# Designing a minibinder for a Zymomonas GCN5-related N-acetyltransferase

The target is a GCN5-related N-acetyltransferase from Zymomonas, or possibly one domain of it.

Target sequence: MPQRPFISRIRKSNSGDGQRVMKIWRDAVQETHLFLKAKDRFEIEKSLSDFLPMASLWLAVDDSDNAIGFMLCSHNHLEALFIDPHFMGQGIGRRLVQQAISFCNDILSVDVNEENSQALGFYRHLGFIETGRSKTDRQGYPYPLIFMHLPRNILK

Starting binder: MSDIEKLEEAIEKRIPELTPEEQALLREIWEKNPEAIVRQAKKYKPTAEHYAGLFVHAVARYKEDISPDNAEEVLKQAYYKRLLQIT

Co-folded model of the target and the binder:
Amino acid sequence: MPQRPFISRIRKSNSGDGQRVMKIWRDAVQETHLFLKAKDRFEIEKSLSDFLPMASLWLAVDDSDNAIGFMLCSHNHLEALFIDPHFMGQGIGRRLVQQAISFCNDILSVDVNEENSQALGFYRHLGFIETGRSKTDRQGYPYPLIFMHLPRNILK
Amino acid sequence: MSDIEKLEEAIEKRIPELTPEEQALLREIWEKNPEAIVRQAKKYKPTAEHYAGLFVHAVARYKEDISPDNAEEVLKQAYYKRLLQIT
Repeated sequence: MPQRPFISRIRKSNSGDGQRVMKIWRDAVQETHLFLKAKDRFEIEKSLSDFLPMASLWLAVDDSDNAIGFMLCSHNHLEALFIDPHFMGQGIGRRLVQQAISFCNDILSVDVNEENSQALGFYRHLGFIETGRSKTDRQGYPYPLIFMHLPRNILK
Repeated sequence: MSDIEKLEEAIEKRIPELTPEEQALLREIWEKNPEAIVRQAKKYKPTAEHYAGLFVHAVARYKEDISPDNAEEVLKQAYYKRLLQIT
């Protein structure tokens, strides 16, 4: 019978969620982001440990209030969305994007690393379309980005 | 060149990417305390070109929230948000 975890609700993060959020990021990047070198992942993790536990995030949580995914959203831009790899394919990402849409007052956008084919596929499946691209990230480092938005904020 | 002059030069190369209103906002933030912006840039150890890119981007993306009074915090958060975006 149903023993697998599923999303129980969406809530804002608090100070007690920091370690779990860092673990979700680490596991997701280790499993799905092999386009990054191990040294770069380590350095990014070190930097994010000073920020992500303190950030105001939306969490997808299970019946026991354990986080299984999170997103960071600023007005009309999805800054980050990460799912625990063990729970991928259960609509958690879609549910988080629905939460982001509920707070938008303009079209929802996201920037995706061009080499992150899994994320690109996810956003395209939801109905995001490419609006532009850059050979570098916003600071000029060699991380090519695809800029996307969701027409009329309506999921496919 | 001084650290301030290096960053100012890099900003001037990127500032045309902004609307006139955004350019005015960036200049207001910069002129209030360029030493503070430079100290923050040095803490994160990017090149002047990369930090100028961050600054221009943050002004454009967060123009409804950023001001001379909170710019250091908004830029700090933008630095970390970029790290999330590339992963």

All structures and binding effects described here are computed predictions, not measurements.

## p.Arg61Lys + p.Lys81Arg + p.Arg82Met

Claim: this candidate and the starting design bind the target about equally. True or false?

Prediction: False; it binds far worse.

In the binder's third helix, Lys61 gains a salt bridge to target Glu79 but gives up arginine's bonds to target His77 and Asp111. In the fourth helix, Arg81 loses the hydrogen bond to target Ser74, and uncharged Met82 cannot keep the salt bridge to target Asp137. These losses probably add up, and the starting design stays.

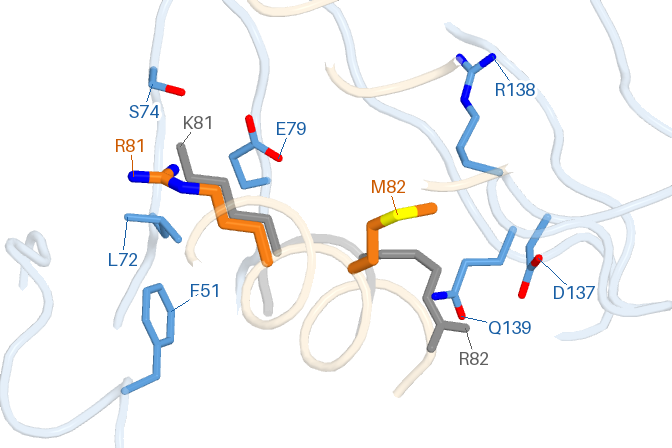
The p.Lys81Arg and p.Arg82Met swaps near target Ser74, Glu79 and Asp137, with old side chains gray, new ones orange and target residues blue. Each close-up shows one of several predicted models, with close polar atoms joined by dashes; a bond that most other predictions lack is treated as absent in the text.

## p.Arg82Tyr

Is this candidate an improvement over the starting design for binding the target?

Prediction: Yes, an improvement.

Binder Arg82 forms a salt bridge with Asp137 in a target loop. Tyrosine hydrogen-bonds to that aspartate instead and lies against both it and target Gln139, while binder Gln85 gains a hydrogen bond to target Asn113. A ring with a polar tip appears to suit this loop even without a charge. Tyr82 is carried forward.

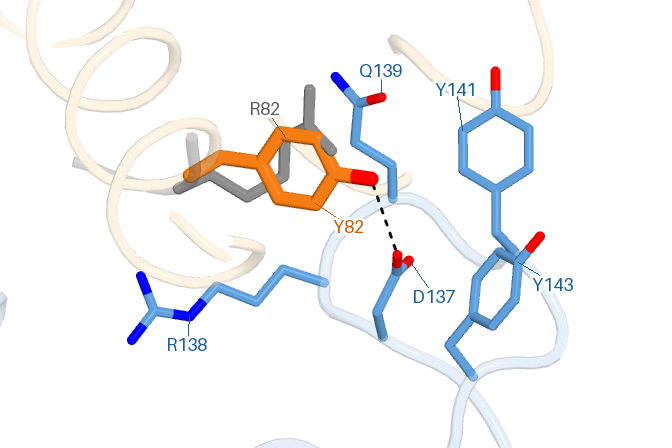
The p.Arg82Tyr swap beside target Asp137, Gln139 and Tyr141.

## p.His50Tyr + p.Leu54Gln + p.Ile86Lys

Do these swaps cost us anything in binding to the target?

Prediction: Yes, some binding is lost.

Binder Tyr50 covers target Gln139 through Tyr141 as histidine does, but without the hydrogen bond to Tyr141. Binder Gln54 still meets target Gln139, and Lys86 puts a charge close to the target's hydrophobic Leu36 and Ile44. Either the missing bond or the added polarity could be responsible.

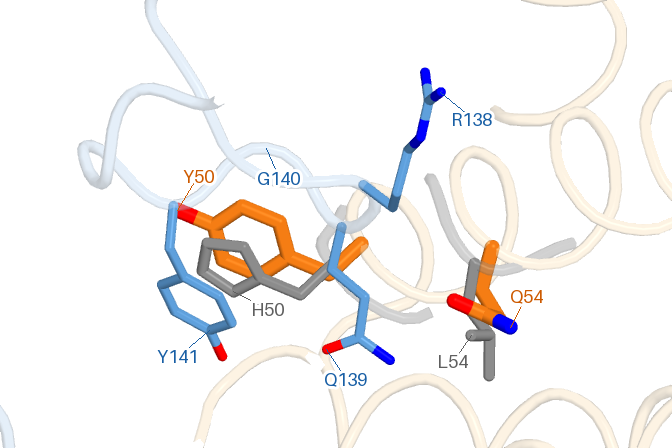
The p.His50Tyr and p.Leu54Gln swaps along target Arg138 through Tyr141.

## p.Pro46Ser + p.Phe55Leu + p.Tyr82Arg

My colleague thinks this candidate binds more poorly than the best design so far. Is that true?

Prediction: No, binding is comparable.

Binder Arg82 recovers its salt bridge to target Asp137, and Ser46, in a binder loop, adds a hydrogen bond to target Gln139. Position 55 has no lasting target contact either way. The companion swaps may offset the loss of tyrosine, and the Tyr82 design stays.

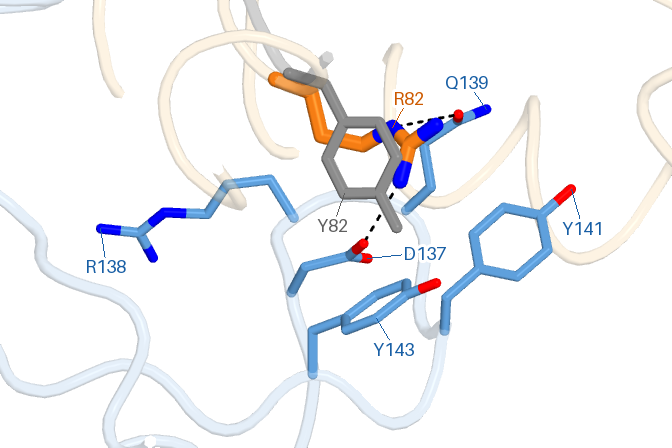
The p.Tyr82Arg swap near target Asp137, Gln139 and Tyr141.

## p.Glu49Leu + p.Tyr62Arg + p.Lys81Arg

In the computational model, do these swaps tighten or loosen the complex?

Prediction: They loosen it greatly.

Binder Tyr62 hydrogen-bonds to target Glu79, whereas arginine finds no steady partner despite its complementary charge. Binder Arg81 lets go of target Leu72 and Ser74, and position 49 remains peripheral. Weaker anchoring on the target's strands is the likely cause.

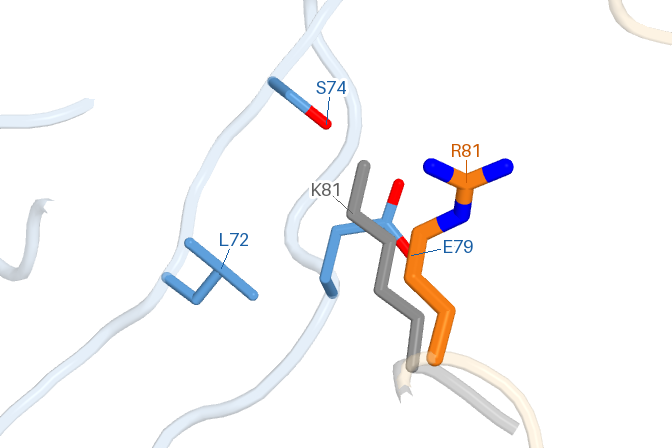
The p.Lys81Arg swap beside target Leu72, Ser74 and Glu79.

## p.Leu54Phe + p.Glu64Gln + p.Lys81Arg

How does this candidate compare with the best design so far?

Prediction: It probably underperforms.

Binder Phe54 keeps leucine's contact with target Gln139, and position 64 still only grazes target His75. Binder Arg81 again loses target Leu72 and Ser74, suggesting that its broad charged tip fits poorly here. Binder His50 also shifts its hydrogen bond from target Tyr141 to the Gln139 backbone, so the cause remains uncertain.

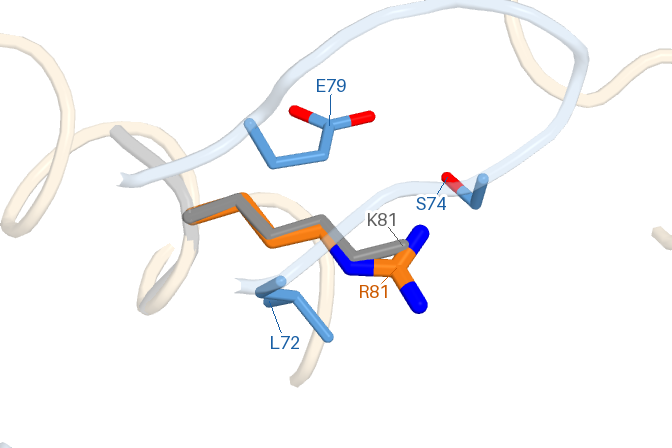
The p.Lys81Arg swap with target Leu72, Ser74 and Glu79.

## p.Leu54Ile + p.Ile86Leu + p.Thr87Met

Claim: this candidate and the best design so far bind about equally. True or false?

Prediction: False; it binds worse.

At the binder's C-terminus, Met87 reaches further than threonine, touching target Val29, Leu36 and Phe82, but sacrifices the hydrogen bond to target Trp25. The swaps at 54 and 86 change little locally. The broader contacts do not explain the decline, though the lost bond might.

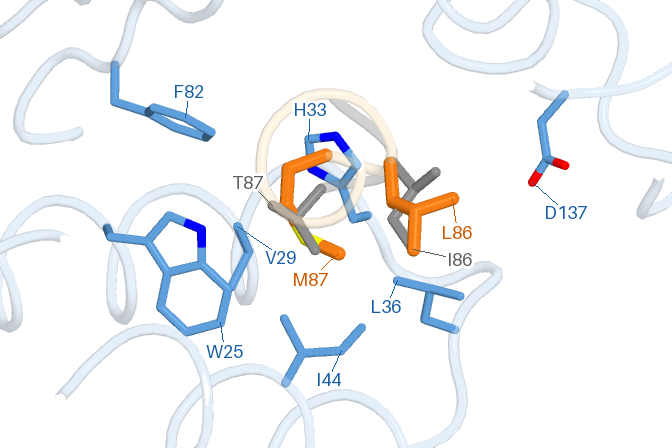
The p.Thr87Met and p.Ile86Leu swaps near target Trp25, Val29, Leu36 and Ile44.

## p.His50Arg

Is this candidate an improvement over the best design so far?

Prediction: No, it is on par.

Binder His50 hydrogen-bonds to target Tyr141. Arginine donates hydrogen bonds to the backbone of target Gln139 and Gly140 instead, while still resting against Tyr141. The exchange looks even, and His50 stays.

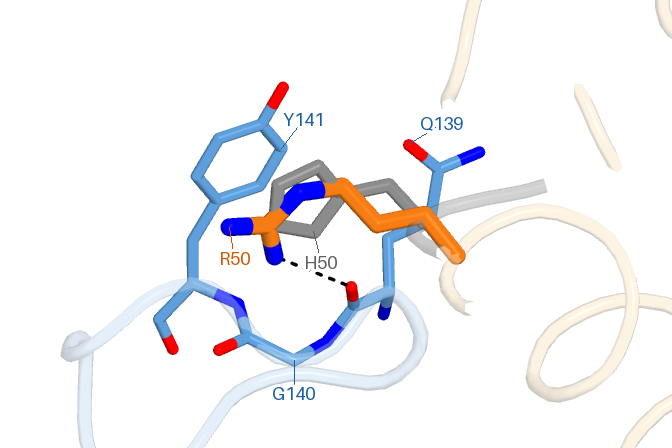
The p.His50Arg swap beside target Gln139, Gly140 and Tyr141.

## p.Leu84Asn

Does this swap cost us anything in binding to the target?

Prediction: Yes, a great deal.

Leu84, on the binder's fourth helix, nestles among target Leu48, Leu52 and Ala80. With asparagine, the model cannot place the binder reliably, so the new contacts are unknown. A polar amide is presumably costly to bury in this hydrophobic pocket.

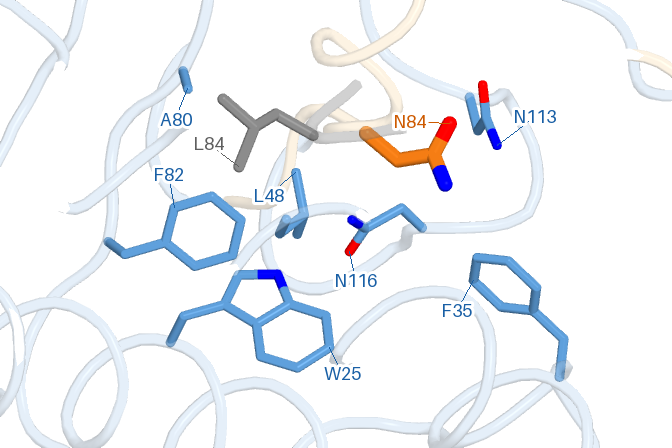
The p.Leu84Asn variant laid onto the earlier design's pose, near target Leu48, Ala80 and Phe82.

## p.His50Asp + p.His57Gln + p.Lys81Arg

Is my colleague right that this candidate binds more poorly than the best design so far?

Prediction: Yes, far more poorly.

Binder Asp50 keeps the bond to target Tyr141 but loses contact with Gln139 and Gly140. Binder Gln57 scarcely reaches target Arg138, which histidine both touches and hydrogen-bonds. Binder Arg81 forms a salt bridge with target Glu79 yet again abandons Leu72 and Ser74. Contact thins on both the target's loop and its strands, which probably outweighs the new charge pair.

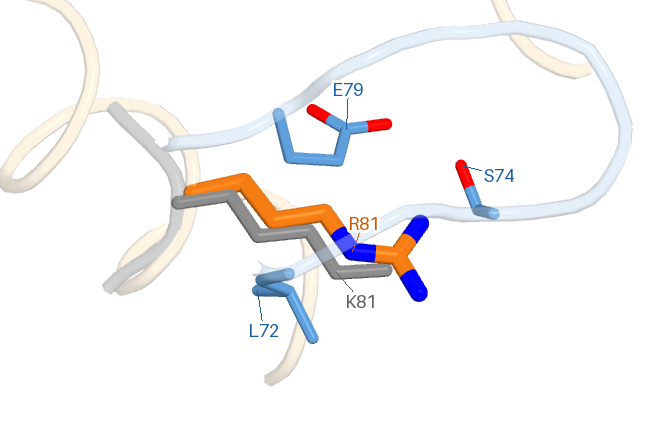
The p.Lys81Arg swap near target Leu72, Ser74 and Glu79.

## p.Tyr82Phe + p.Leu83Ala + p.Leu84Phe

In the computational model, do these swaps tighten or loosen the complex?

Prediction: They loosen it.

Binder Phe84 fills more of the hydrophobic pocket than leucine, adding contacts that include target Trp25, Phe51 and Leu72. However, binder Phe82 lacks the hydroxyl that bonds to target Asp137, and binder Ala83 is too short to press on target Ile44 and Leu48. These losses may mask any benefit at 84.

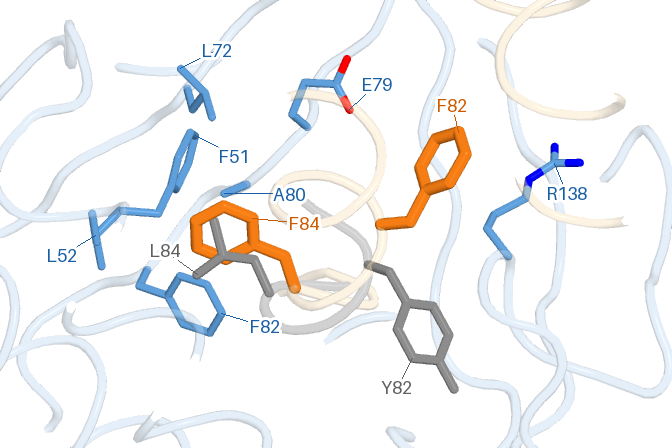
The p.Leu84Phe and p.Tyr82Phe swaps near target Phe51, Leu52, Leu72 and Arg138.

## p.Tyr80Val

How does this swap affect the binder compared with the best design so far?

Prediction: It probably underperforms by a wide margin.

Binder Tyr80 lies across Ser47, Leu48 and Phe51 on a target helix, whereas valine reaches only Phe51. The large ring seems necessary to cover this surface, and valine's β-branching may also weaken the binder's helix.

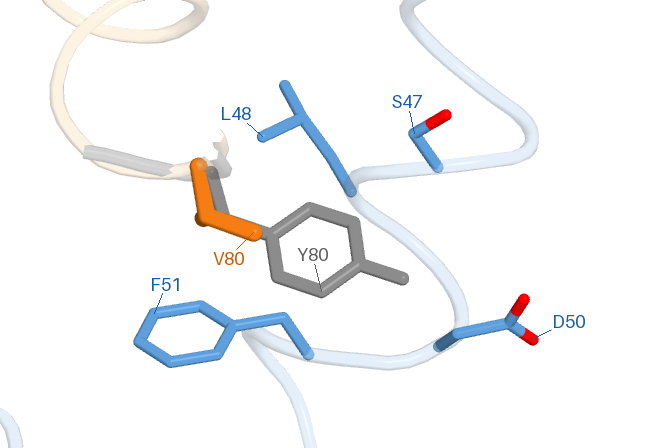
The p.Tyr80Val swap against target Ser47, Leu48 and Phe51.

## p.Gly53Ala + p.His57Phe + p.Lys81Phe

Claim: this candidate and the best design so far bind about equally. True or false?

Prediction: False; it binds better.

Binder Phe81 gives up lysine's hydrogen bond to target Ser74 but keeps touching Leu72 and Glu79, and extends to Phe51. That site may therefore value hydrophobic coverage more than charge. Binder Phe57 leans on target Arg138 without histidine's hydrogen bond, possibly through a cation–π interaction. Binder Ala53 adds contact with target Gln139 and may steady its own helix. No swap can be credited alone, and all three are carried forward.

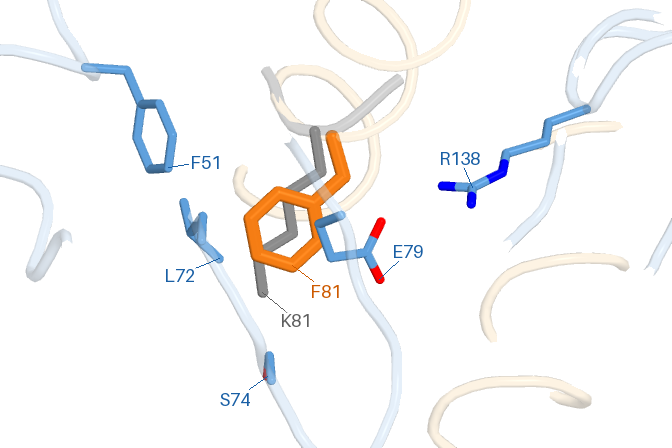
The p.Lys81Phe swap among target Phe51, Leu72, Ser74 and Glu79.

## p.Leu26Ala + p.Pro46Val + p.His50Arg

Is this candidate an improvement over the best design so far?

Prediction: Yes, an improvement.

Binder Arg50 keeps the hydrogen bond that histidine now makes to the target's Gln139 backbone and adds one to Gly140. Binder Ala26, in the second helix, has no persistent target contact, and Val46, like proline, only brushes target Gln139. Since p.His50Arg alone made no difference in the earlier design, the contacts do not fully explain the gain. All three swaps are kept.

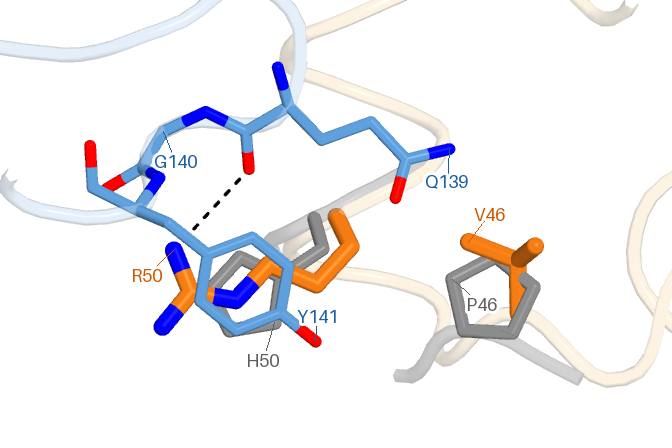
The p.His50Arg and p.Pro46Val swaps near target Gln139, Gly140 and Tyr141.

## p.Phe57His + p.Phe81Lys + p.Tyr82Arg

Do these swaps cost us anything in binding to the target?

Prediction: Yes, some binding is lost.

Binder His57 hydrogen-bonds to target Arg138, while binder Lys81 and Arg82 form salt bridges with target Glu79 and Asp137, respectively. But position 81 loses target Phe51 and Ser74, and position 82 loses target Arg138. As a group, the replaced aromatic rings seem to be worth more than these polar bonds, so they stay.

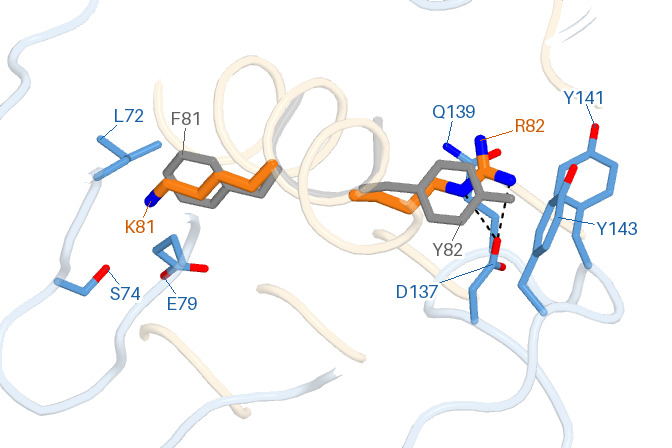
The p.Tyr82Arg and p.Phe81Lys swaps near target Leu72, Glu79, Asp137 and Gln139.

## What this target wants from a binder

The best design overall carries p.Leu26Ala + p.Pro46Val + p.His50Arg + p.Gly53Ala + p.His57Phe + p.Lys81Phe + p.Arg82Tyr. It is predicted to bind far better than the starting design, with a confidently modelled interface.

Final binder: MSDIEKLEEAIEKRIPELTPEEQALAREIWEKNPEAIVRQAKKYKVTAERYAALFVFAVARYKEDISPDNAEEVLKQAYYFYLLQIT

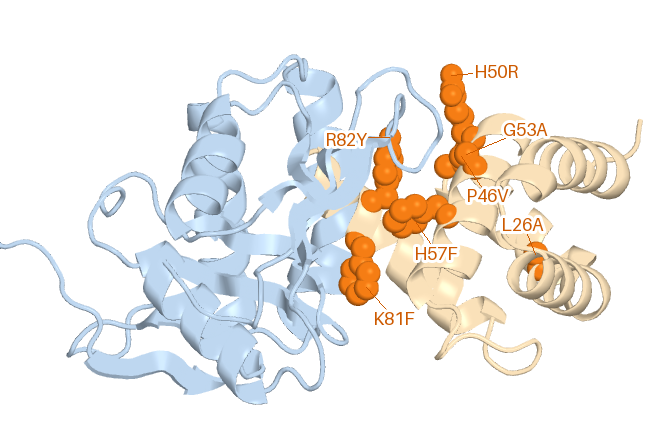
The final complex, with the target pale blue, the binder pale orange and side chains that differ from the start as orange spheres.

On the binder's fourth helix, the predictions favor large, mostly hydrophobic side chains. The clearest cases, each tested alone, are Tyr80 against target Ser47 and Phe51, Leu84 in the pocket around target Leu48 and Leu52, and Tyr82 bonding to target Asp137. Grouped swaps also support Phe81 over target Phe51 and Leu72, Leu83 against target Ile44, and a terminal Thr87 bonding to target Trp25.

On the third helix, they favor a hydrogen-bond donor such as arginine at 50, with Ala53 and aromatic Phe57 along the target's Arg138 to Tyr141 loop. They also support keeping Arg61 for target His77 and Asp111, and Tyr62 for target Glu79, though neither was tested alone.

The predictions argue against a polar residue at 84, a small one at 80 and, less firmly, arginine at 81, which appeared only in groups that fared worse. They also discourage trading a well-seated ring for a charge just to make a salt bridge.